User: The target is an HNH endonuclease signature motif containing protein from Chromobacteriaceae, possibly one domain of it. Its sequence: MYKKYLEVAWMNVTEFVPLDLNSLSENIQITSTLEEWPAADDAKPRTPHFVNYKTYSQVERRGDGGFVVRITYKHDNNLHIQYEDALWGVSTIVIPQGAHSGEASWKGVDTEKYDGTVQWTWRDKEEEKRTRSSKTVVDRNQLRFRHALLSLDKCCGITGETTERALEAAHIVPVAEDGMEWLENGILLRADLHRLYDKHLFTIQPDGKVKLQGELSDAYIELLKDKRLPTSVLIRVKAALEVANSLAQV
The binder is a 91-residue minibinder, and this is the first template: MKKKIKRKILKFRFFLYVLVGIPPSDFGPRRKRRRKFRQFKRRIRRFIKKISKEEKRELKKELIKRLKRLMDEHGINDDTFKEILKFLKKI

Structure prediction before any mutation:
């Protein structure tokens, strides 16, 4: 089953917060992405369009069975982002039991310009029309792709690695070959193995078996020998594997 | 048949496989299949503008043949098949 997102309609930007209420705990790290951030005084189109925060959150249960989620955006947790290219502060999302929409508020550290209360709405991956640029739509699809694969497979398809920060969403048919960001074209790979795959140093056969192709260190040969995708992954991606292997022969 | 057309036929065959719902990897509502179908249509329309009429006819023939095989092999005969077939016949 595919996870939902909260769409938070801040004054000049839309934020998509990937939450799964069935697996929430009080102290979770939530990665969120801001769309068109910062947007308010755009005289410089070089401002980052998407800011990928690594956040710290706290979750409190409400008396009605819902949640209050507080997400802290600190530069100390996001050294990859220039301090002036992002907003820092706390968002508070109030989620009443069973609610489809509710209130979210922002309290900034450096400025009050964006402080206030707005509406959030549950969104799923359904065909909901959005008033956004086509670049924004592409970036949202990339995020959904990664989040869906993490939720679905939970680990590297080859090694079983579960450390989320070590995993990447890999395209079976590459983007350069018109590979789509569809679950049917995606697997989770350890980041180093994703790099090797994209360089064609190994392939994954249509039956799910790993086949070594290039010059690899003894450590990688040992790691990859006799490996295959789990059956649940294979049934999802078999057609993409067939296409990827066929493209190599044409 | 040129290498470019062969490669594109392979890529469009992948789209057909997904659109008919054979791999059960995305259990979302029917709207997700419609979104993928719009993406498929957009990509075909862009590609056929770049090829000759003869190449377009070959592409159309191969994709219709593949679609019919998929539906036969998997026993699928629903509105999605009919919509895809209707679209392919009109290009």
């Amino acid at each position: 089953m595919y996870k939902k997102y909260l769409e938070v309609a801040w004054m000049n930007v839309t934020e998509f917060v990937p939450l799964d209420l069935n697996s929430l705990s009080e102290n979770i790290q939530i990665t969120s992405t801001l769309e068109e951030w910062p947007a308010a005084d755009d005289a410089k189109p070089r401002t980052p369009h998407f800011v990928n925060y690594k956040t710290y959150s706290q979750v409190e249960r409400r008396g009605d069975g819902g949640f209050v989620v507080r997400i802290t955006y600190k530069h100390d947790n996001n050294l990859h982002i220039q301090y002036e290219d992002a907003l820092w502060g706390v968002s508070t999302i109030v989620i009443p039991q069973g609610a489809h929409s509710g209130e979210a508020s922002w309290k900034g550290v450096d400025t009050e310009k964006y402080d206030g209360t707005v509406q959030w709405t549950w969104r799923d991956k359904e065909e909901e029309k959005r008033t956004r640029s086509s670049k924004t739509v592409v970036d949202r699809n990339q995020l959904r792709f990664r989040h869906a694969l993490l939720s679905l497979d939970k680990c590297c398809g080859i090694t079983g690695e579960t450390t989320e920060r070590a995993l990447e969403a890999a395209h079976i048919v590459p983007v350069a070959e018109d590979g789509m960001e569809w679950l049917e074209n995606g697997i989770l790979l350890r980041a180093d193995l994703h790099r090797l795959y994209d360089k064609h140093l190994f392939t994954i056969q249509p039956d799910g078996k790993v086949k070594l192709q290039g010059e690899l260190s003894d450590a990688y040969i040992e790691l990859l020998k006799d490996k295959r995708l789990p059956t649940s992954v294979l049934i999802r991606v078999k057609a993409a594997l067939e296409v990827a292997n066929s493209l190599a022969q044409v | 048949m040129k290498k470019k057309i062969k490669r594109k036929i392979l890529k469009f065959r992948f789209f057909l496989y997904v659109l008919v719902g054979i791999p059960p990897s995305d259990f979302g509502p029917r709207r997700k299949r419609r979104r993928k179908f719009r993406q498929f249509k957009r990509r075909i329309r862009r590609f056929i503008k770049k090829i000759s009429k003869e190449e377009k006819r070959e592409l159309k023939k191969e994709l219709i043949k593949r679609l019919k095989r998929l539906m036969d092999e998997h026993g699928i005969n629903d509105d999605t098949f009919k919509e895809i077939l209707k679209f392919l016949k009109k290009i």
Structures and binding effects alike are computed here, judged from modelled complexes and how confident their interfaces look, with nothing measured.

User: The first design has two substitutions, K to R at position 11 in helix 1 and P to E at position 29 in helix 2. K11 forms salt bridges with the target's E177 and D178, hydrogen-bonds to the backbone of E177 and packs against L247. P29 has no steady contact. Would the binder bind better or worse?

Expert: Neither; the prediction is about the same, so the template stays. R11 keeps all of K11's contacts, and E29 gains a salt bridge with the target's K113 and a hydrogen bond to Y114. The likely reason for so little change at position 11 is that one positive side chain replaces another. E29's new contacts bring no predicted gain.

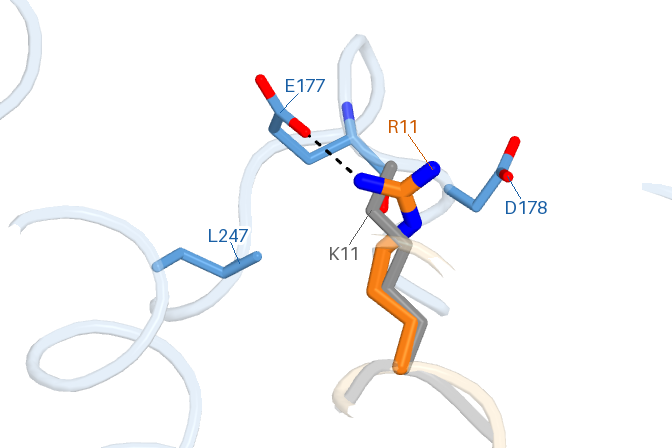
K to R at position 11, with the old side chain gray, the new one orange and the target's E177, D178 and L247 blue. Only one of the repeated predictions is pictured each time, with dashes for its possible hydrogen bonds; the discussion ignores those that don't recur across predictions.

User: Next, L to A at position 10 in helix 1, with P to A at position 23 in the loop after it. L10 packs on the target's S246 and L247, and P23 on E184 and R236. Should I expect a boost in binding?

Expert: No, expect a decline. The template is kept. The model is too uncertain for the new contacts to be read. Alanine is smaller than either residue it replaces, so lost packing is a plausible cause, but the two substitutions can't be separated.

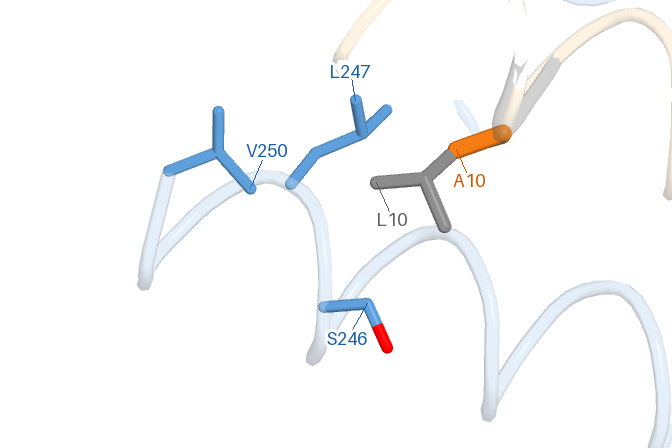
L to A at position 10, laid onto the template's pose near the target's S246, L247 and V250.

User: Tag this design as predicted better, worse or tie: R to K at position 35 and R to T at position 43, both in helix 2. R35 has no steady contact. R43 forms a salt bridge with the target's D178 and packs on M180.

Expert: Tie, so the template is unchanged. T43 has no charge to offer D178 and only grazes M180, while K35 sits close to the target's R144, a like charge. Those contacts alone would suggest a loss, so they don't explain the tie. The pose also shifts, which may compensate.

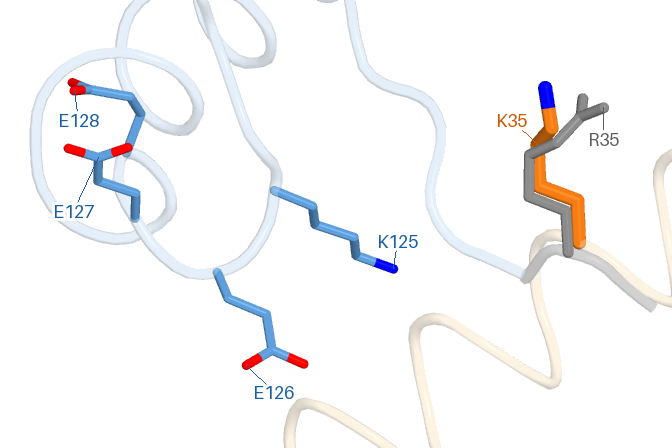
R to K at position 35, with the target's K125, E126, E127 and E128.

User: Now S to N at position 25 in the loop and K to Y at position 36 in helix 2. S25 touches nothing steadily. K36 packs on the target's W182 and forms a salt bridge with E184. Does predicted binding improve or suffer?

Expert: Neither, it should be similar, and the template stands. Y36 still packs on W182 but loses the salt bridge, while N25 picks up a hydrogen bond to E184. One polar contact with E184 may be standing in for the other.

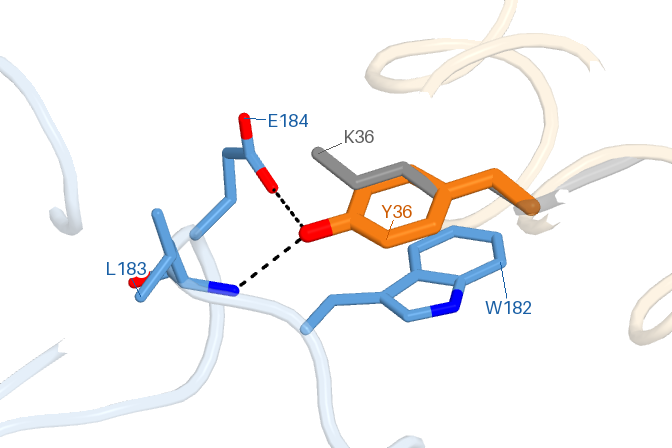
K to Y at position 36, beside the target's W182, L183 and E184.

User: What about two histidines, R to H at position 7 in helix 1 and K to H at position 36 in helix 2? R7 forms a salt bridge with the target's E177, hydrogen-bonds to the backbone of L247 and packs on L247 and V250. K36 has the W182 and E184 contacts already described. Is a boost likely?

Expert: No, a decline is predicted, and the template remains. No trustworthy set of new contacts emerges from the model. Histidine is usually neutral near physiological pH, so weaker pairing with E177 and E184 is a reasonable inference, though neither substitution is tested alone.

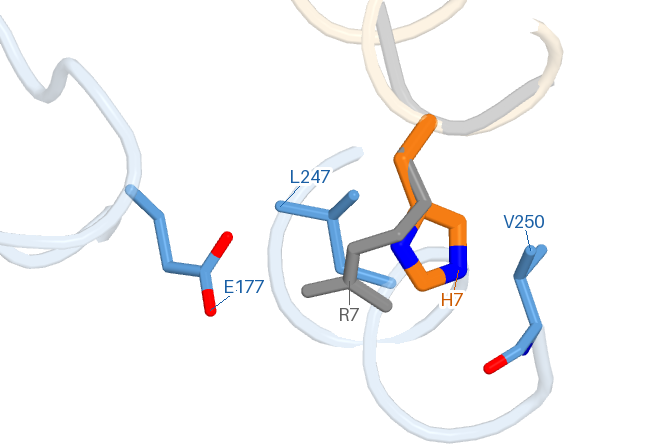
R to H at position 7, laid onto the template's pose near the target's E177, L247 and V250.

User: Tag the next one too: K to Y at position 8 and L to Q at position 10, both in helix 1. K8 forms a salt bridge with the target's D178, and L10 packs on S246 and L247.

Expert: Worse, by prediction, so the template holds. The modelled pose is again too unsure to give contacts. Y8 gives up the charge that paired with D178, and Q10 puts a polar side chain where an apolar one met L247. Either could contribute.

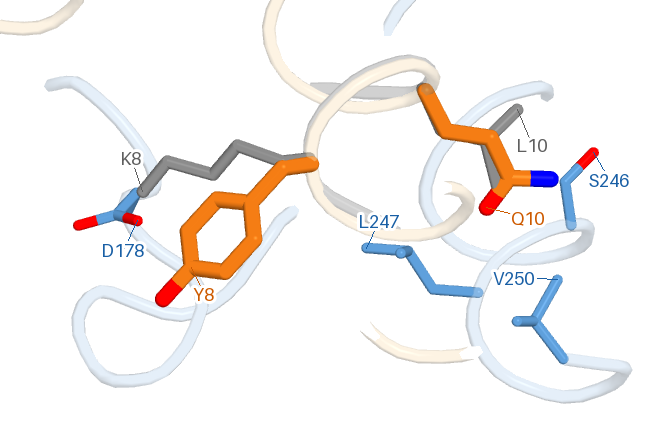
K to Y at position 8 and L to Q at position 10, laid onto the template's pose with the target's D178, S246, L247 and V250.

User: Consider K to V at position 11 together with K to Y at position 36. K11 has its salt bridges to the target's E177 and D178 and its packing on L247; K36 has W182 and E184. Would this bind better or worse?

Expert: Better, and by a large predicted margin; this becomes the new template. V11 gives up the salt bridges and packs on the target's V173 and L247. Y36 packs on W182 and hydrogen-bonds to E184. Elsewhere, F14 now reaches V173 and K32 forms a salt bridge with E184. An apolar side chain probably suits V173 and L247. K36Y came out level when paired with S25N, which points towards V11, but V11 is never tried alone.

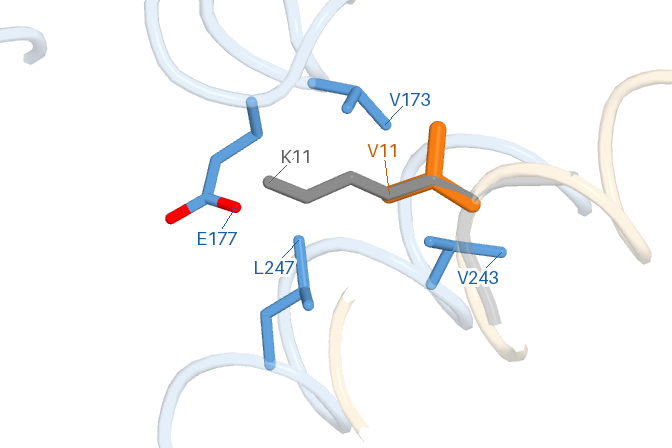
K to V at position 11, with the target's V173, E177, V243 and L247.

User: On that template, R to L at position 7 and F to I at position 15, both in helix 1. R7 holds the target's E177, L247 and V250 as before, and F15 packs on M180 and W182. Should I expect this to boost binding?

Expert: No, expect a large decline. The template carries on as it was. No reliable pose comes out of the model. Leucine can't pair with E177's charge, and isoleucine lacks the aromatic ring that lay against M180 and W182; the loss may come from either or both.

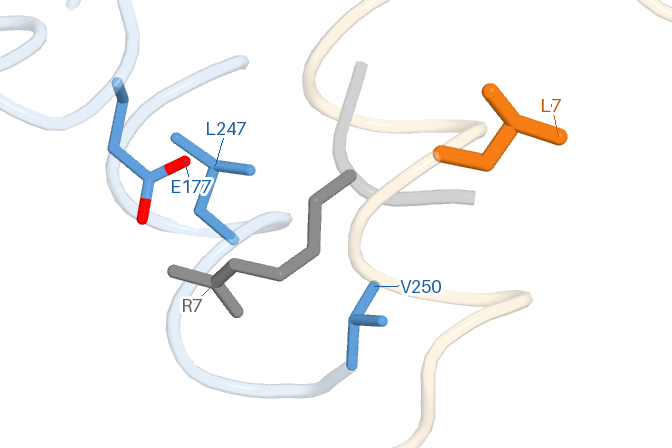
R to L at position 7, laid onto the template's pose near the target's E177, L247 and V250.

User: Better, worse or tie for K to I at position 32 and Y to W at position 36, both in helix 2? K32 forms a salt bridge with the target's E184. Y36 packs on W182 and hydrogen-bonds to E184.

Expert: Worse, according to the prediction, so the template stays. I32 has no steady contact, and W36 keeps the W182 packing without the hydrogen bond. F14 does gain packing on E184. The likely cost is that an acidic residue, E184, loses both a positive partner and a polar one.

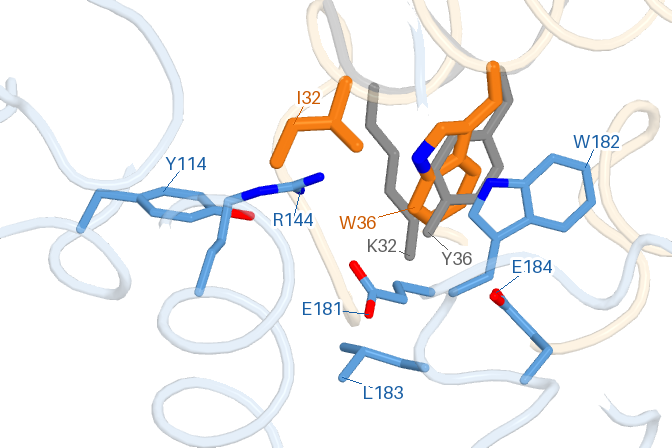
K to I at position 32 and Y to W at position 36, with the target's Y114, R144, E181, W182, L183 and E184.

User: Then P to M at position 29 and Y to F at position 36, both in helix 2. P29 still touches nothing steadily, and Y36 has the same W182 and E184 contacts. Would the binder bind better or worse?

Expert: Worse, with a large predicted drop; the template is not replaced. M29 also finds no steady contact. F36 still packs on W182, but without a hydroxyl it has no hydrogen bond to E184. That loss fits the direction, though it hardly accounts for the size of the drop, and M29's share is unknown.

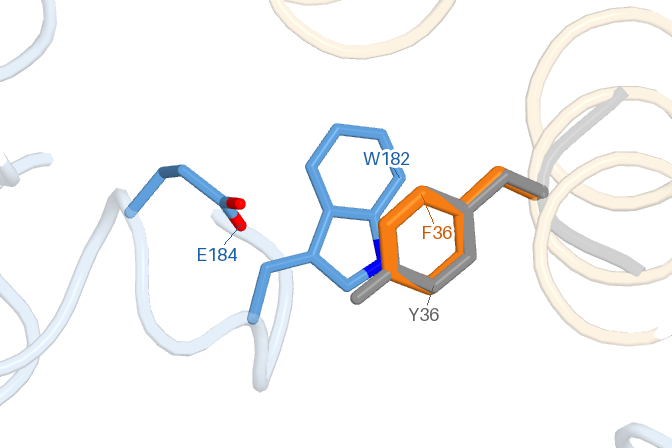
Y to F at position 36, beside the target's W182 and E184.

User: Should I expect a boost from F to M at position 27 in the loop and R to V at position 42 in helix 2? F27 has no steady contact, and R42 only brushes the target's D41.

Expert: No, expect no real change, and no new template. M27 makes slight contact with the target's K113 and Y114, V42 touches nothing steadily, and R38 gains packing on W37. Little contact was at stake at either position, which probably explains the level result.

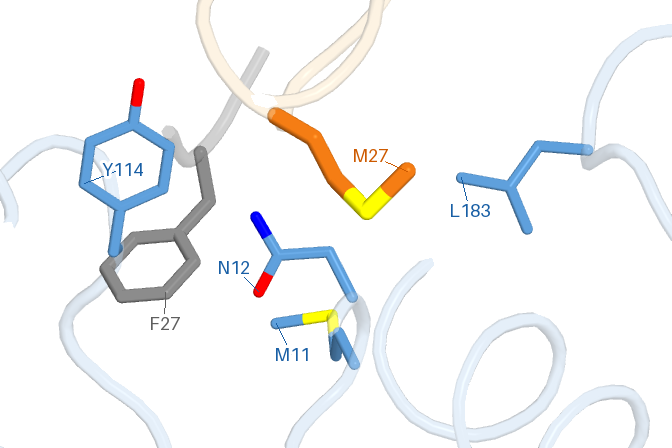
F to M at position 27, with the target's M11, N12, Y114 and L183.

User: Tag this pair in helix 2: P to A at position 29 and R to K at position 43. P29 has no steady contact, while R43 packs on the target's D178 and M180 and forms a salt bridge with D178.

Expert: Better, as predicted binding goes, and this is now the template. A29 still touches nothing steadily, and K43 keeps every contact R43 had. The edited positions therefore don't explain the gain. The pose shifts, and R31 and R45 form new salt bridges with the target's E36 and D42, which may help.

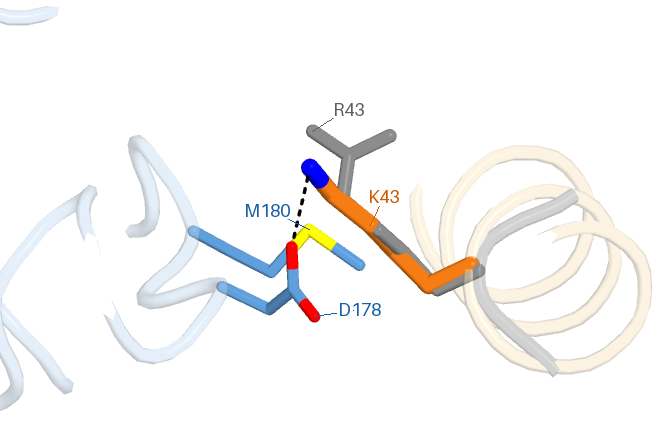
R to K at position 43, with the target's D178 and M180.

User: Now K to I at position 8 and F to T at position 14, both in helix 1. K8 forms a salt bridge with the target's D178. F14 packs on V173, N185, A239, A240 and V243. Does predicted binding rise or fall?

Expert: It falls, and by a lot, so the template is retained. The model settles on no dependable pose. T14 is much smaller and more polar than the phenylalanine that filled this largely apolar patch, and I8 has no charge for D178. Both changes plausibly hurt.

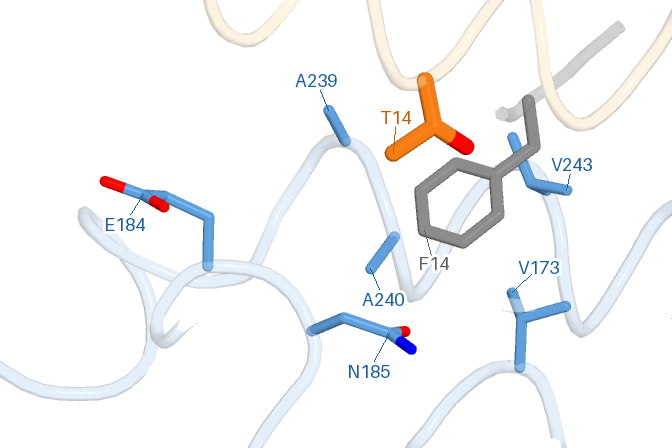
F to T at position 14, with the target's V173, E184, N185, A239, A240 and V243.

User: Is a boost likely from F to L at position 27 in the loop and E to L at position 83 in helix 4? F27 now packs on the target's A86 and L87; E83 has no steady contact.

Expert: No, binding should be similar, and the template continues. Neither leucine holds a steady contact, and R45 loses its packing on the target's D42. F27's packing on A86 and L87 seems to add little in this pose.

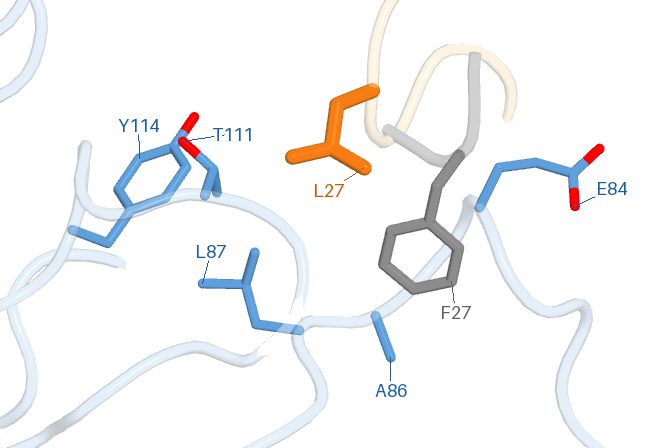
F to L at position 27, with the target's E84, A86, L87, T111 and Y114.

User: Better, worse or tie for two tryptophans, F to W at position 15 in helix 1 and Y to W at position 36 in helix 2? F15 packs on the target's M180 and W182. Y36 packs on W182 and hydrogen-bonds to E184 and to the backbone of L183.

Expert: Worse, the prediction says; the template survives. W15 keeps F15's packing and adds a hydrogen bond to the backbone of D178. W36 packs on W182 but loses both hydrogen bonds, and K32's salt bridge with E184 goes too. Weaker polar contact around E184 is the likelier cause.

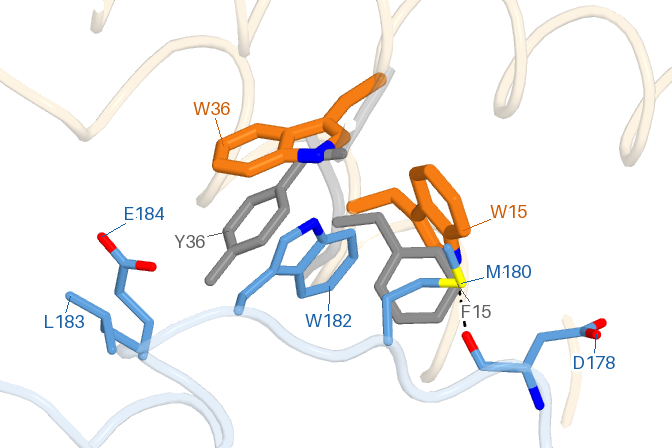
F to W at position 15 and Y to W at position 36, with the target's D178, M180, W182, L183 and E184.

User: And L to I at position 19 in helix 1 with F to M at position 40 in helix 2? L19 has no steady contact, and F40 only skims the target's M180. Would this bind better or worse?

Expert: Better, by prediction, and it becomes the template. I19 now packs on the target's W182, while M40 touches M180 as lightly as F40 did. F27 also gains a backbone hydrogen bond to Y114, though V11 loses its packing on V173. The added apolar contact at W182 may help, but the pair isn't separated.

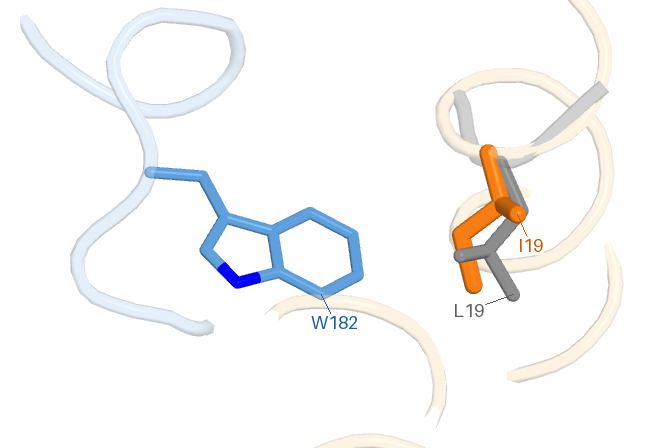
L to I at position 19, beside the target's W182.

User: Which design ends up best, and what does this target want from a binder?

Expert: The last template is the best overall, predicted to bind far better than the starting design. Its sequence: MKKKIKRKILVFRFFLYVIVGIPPSDFGARRKRRRYFRQMKRKIRRFIKKISKEEKRELKKELIKRLKRLMDEHGINDDTFKEILKFLKKI

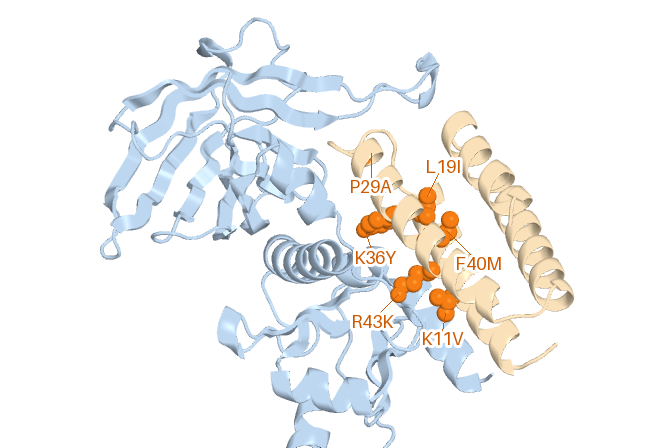
The whole complex, with the target pale blue, the binder pale orange and the side chains that differ from the start shown as orange spheres.

The predictions favor a helix 1 that alternates charge with apolar bulk. Positions 7 and 8 want positive side chains for the target's acidic E177 and D178; every neutral or weakly basic replacement tried there came in a losing pair. Position 10 wants an apolar side chain of leucine's size against L247, and position 14 a large one, such as phenylalanine, for the patch around A239, A240 and V243. Position 15 suits an aromatic against M180 and W182, though its variants always had partners. At position 11, valine appears to serve better than a positive charge.

In helix 2, position 36 does best with tyrosine, which combines packing on W182 with a hydrogen bond to E184. Tryptophan and phenylalanine keep the packing without that bond, and their designs fared worse. A positive residue at position 32 also suits E184.

Other positions look more forgiving. Position 43 contacts D178 through either arginine or lysine, yet threonine came out level, and position 27 tolerates methionine or leucine. The gains that arrived with A29 and K43, and with I19 and M40, belong to pairs, so no single residue can claim them. Above all, avoid stripping charge from positions 7 and 8, shrinking the apolar residues at 10 and 14, or removing the polar group at 36.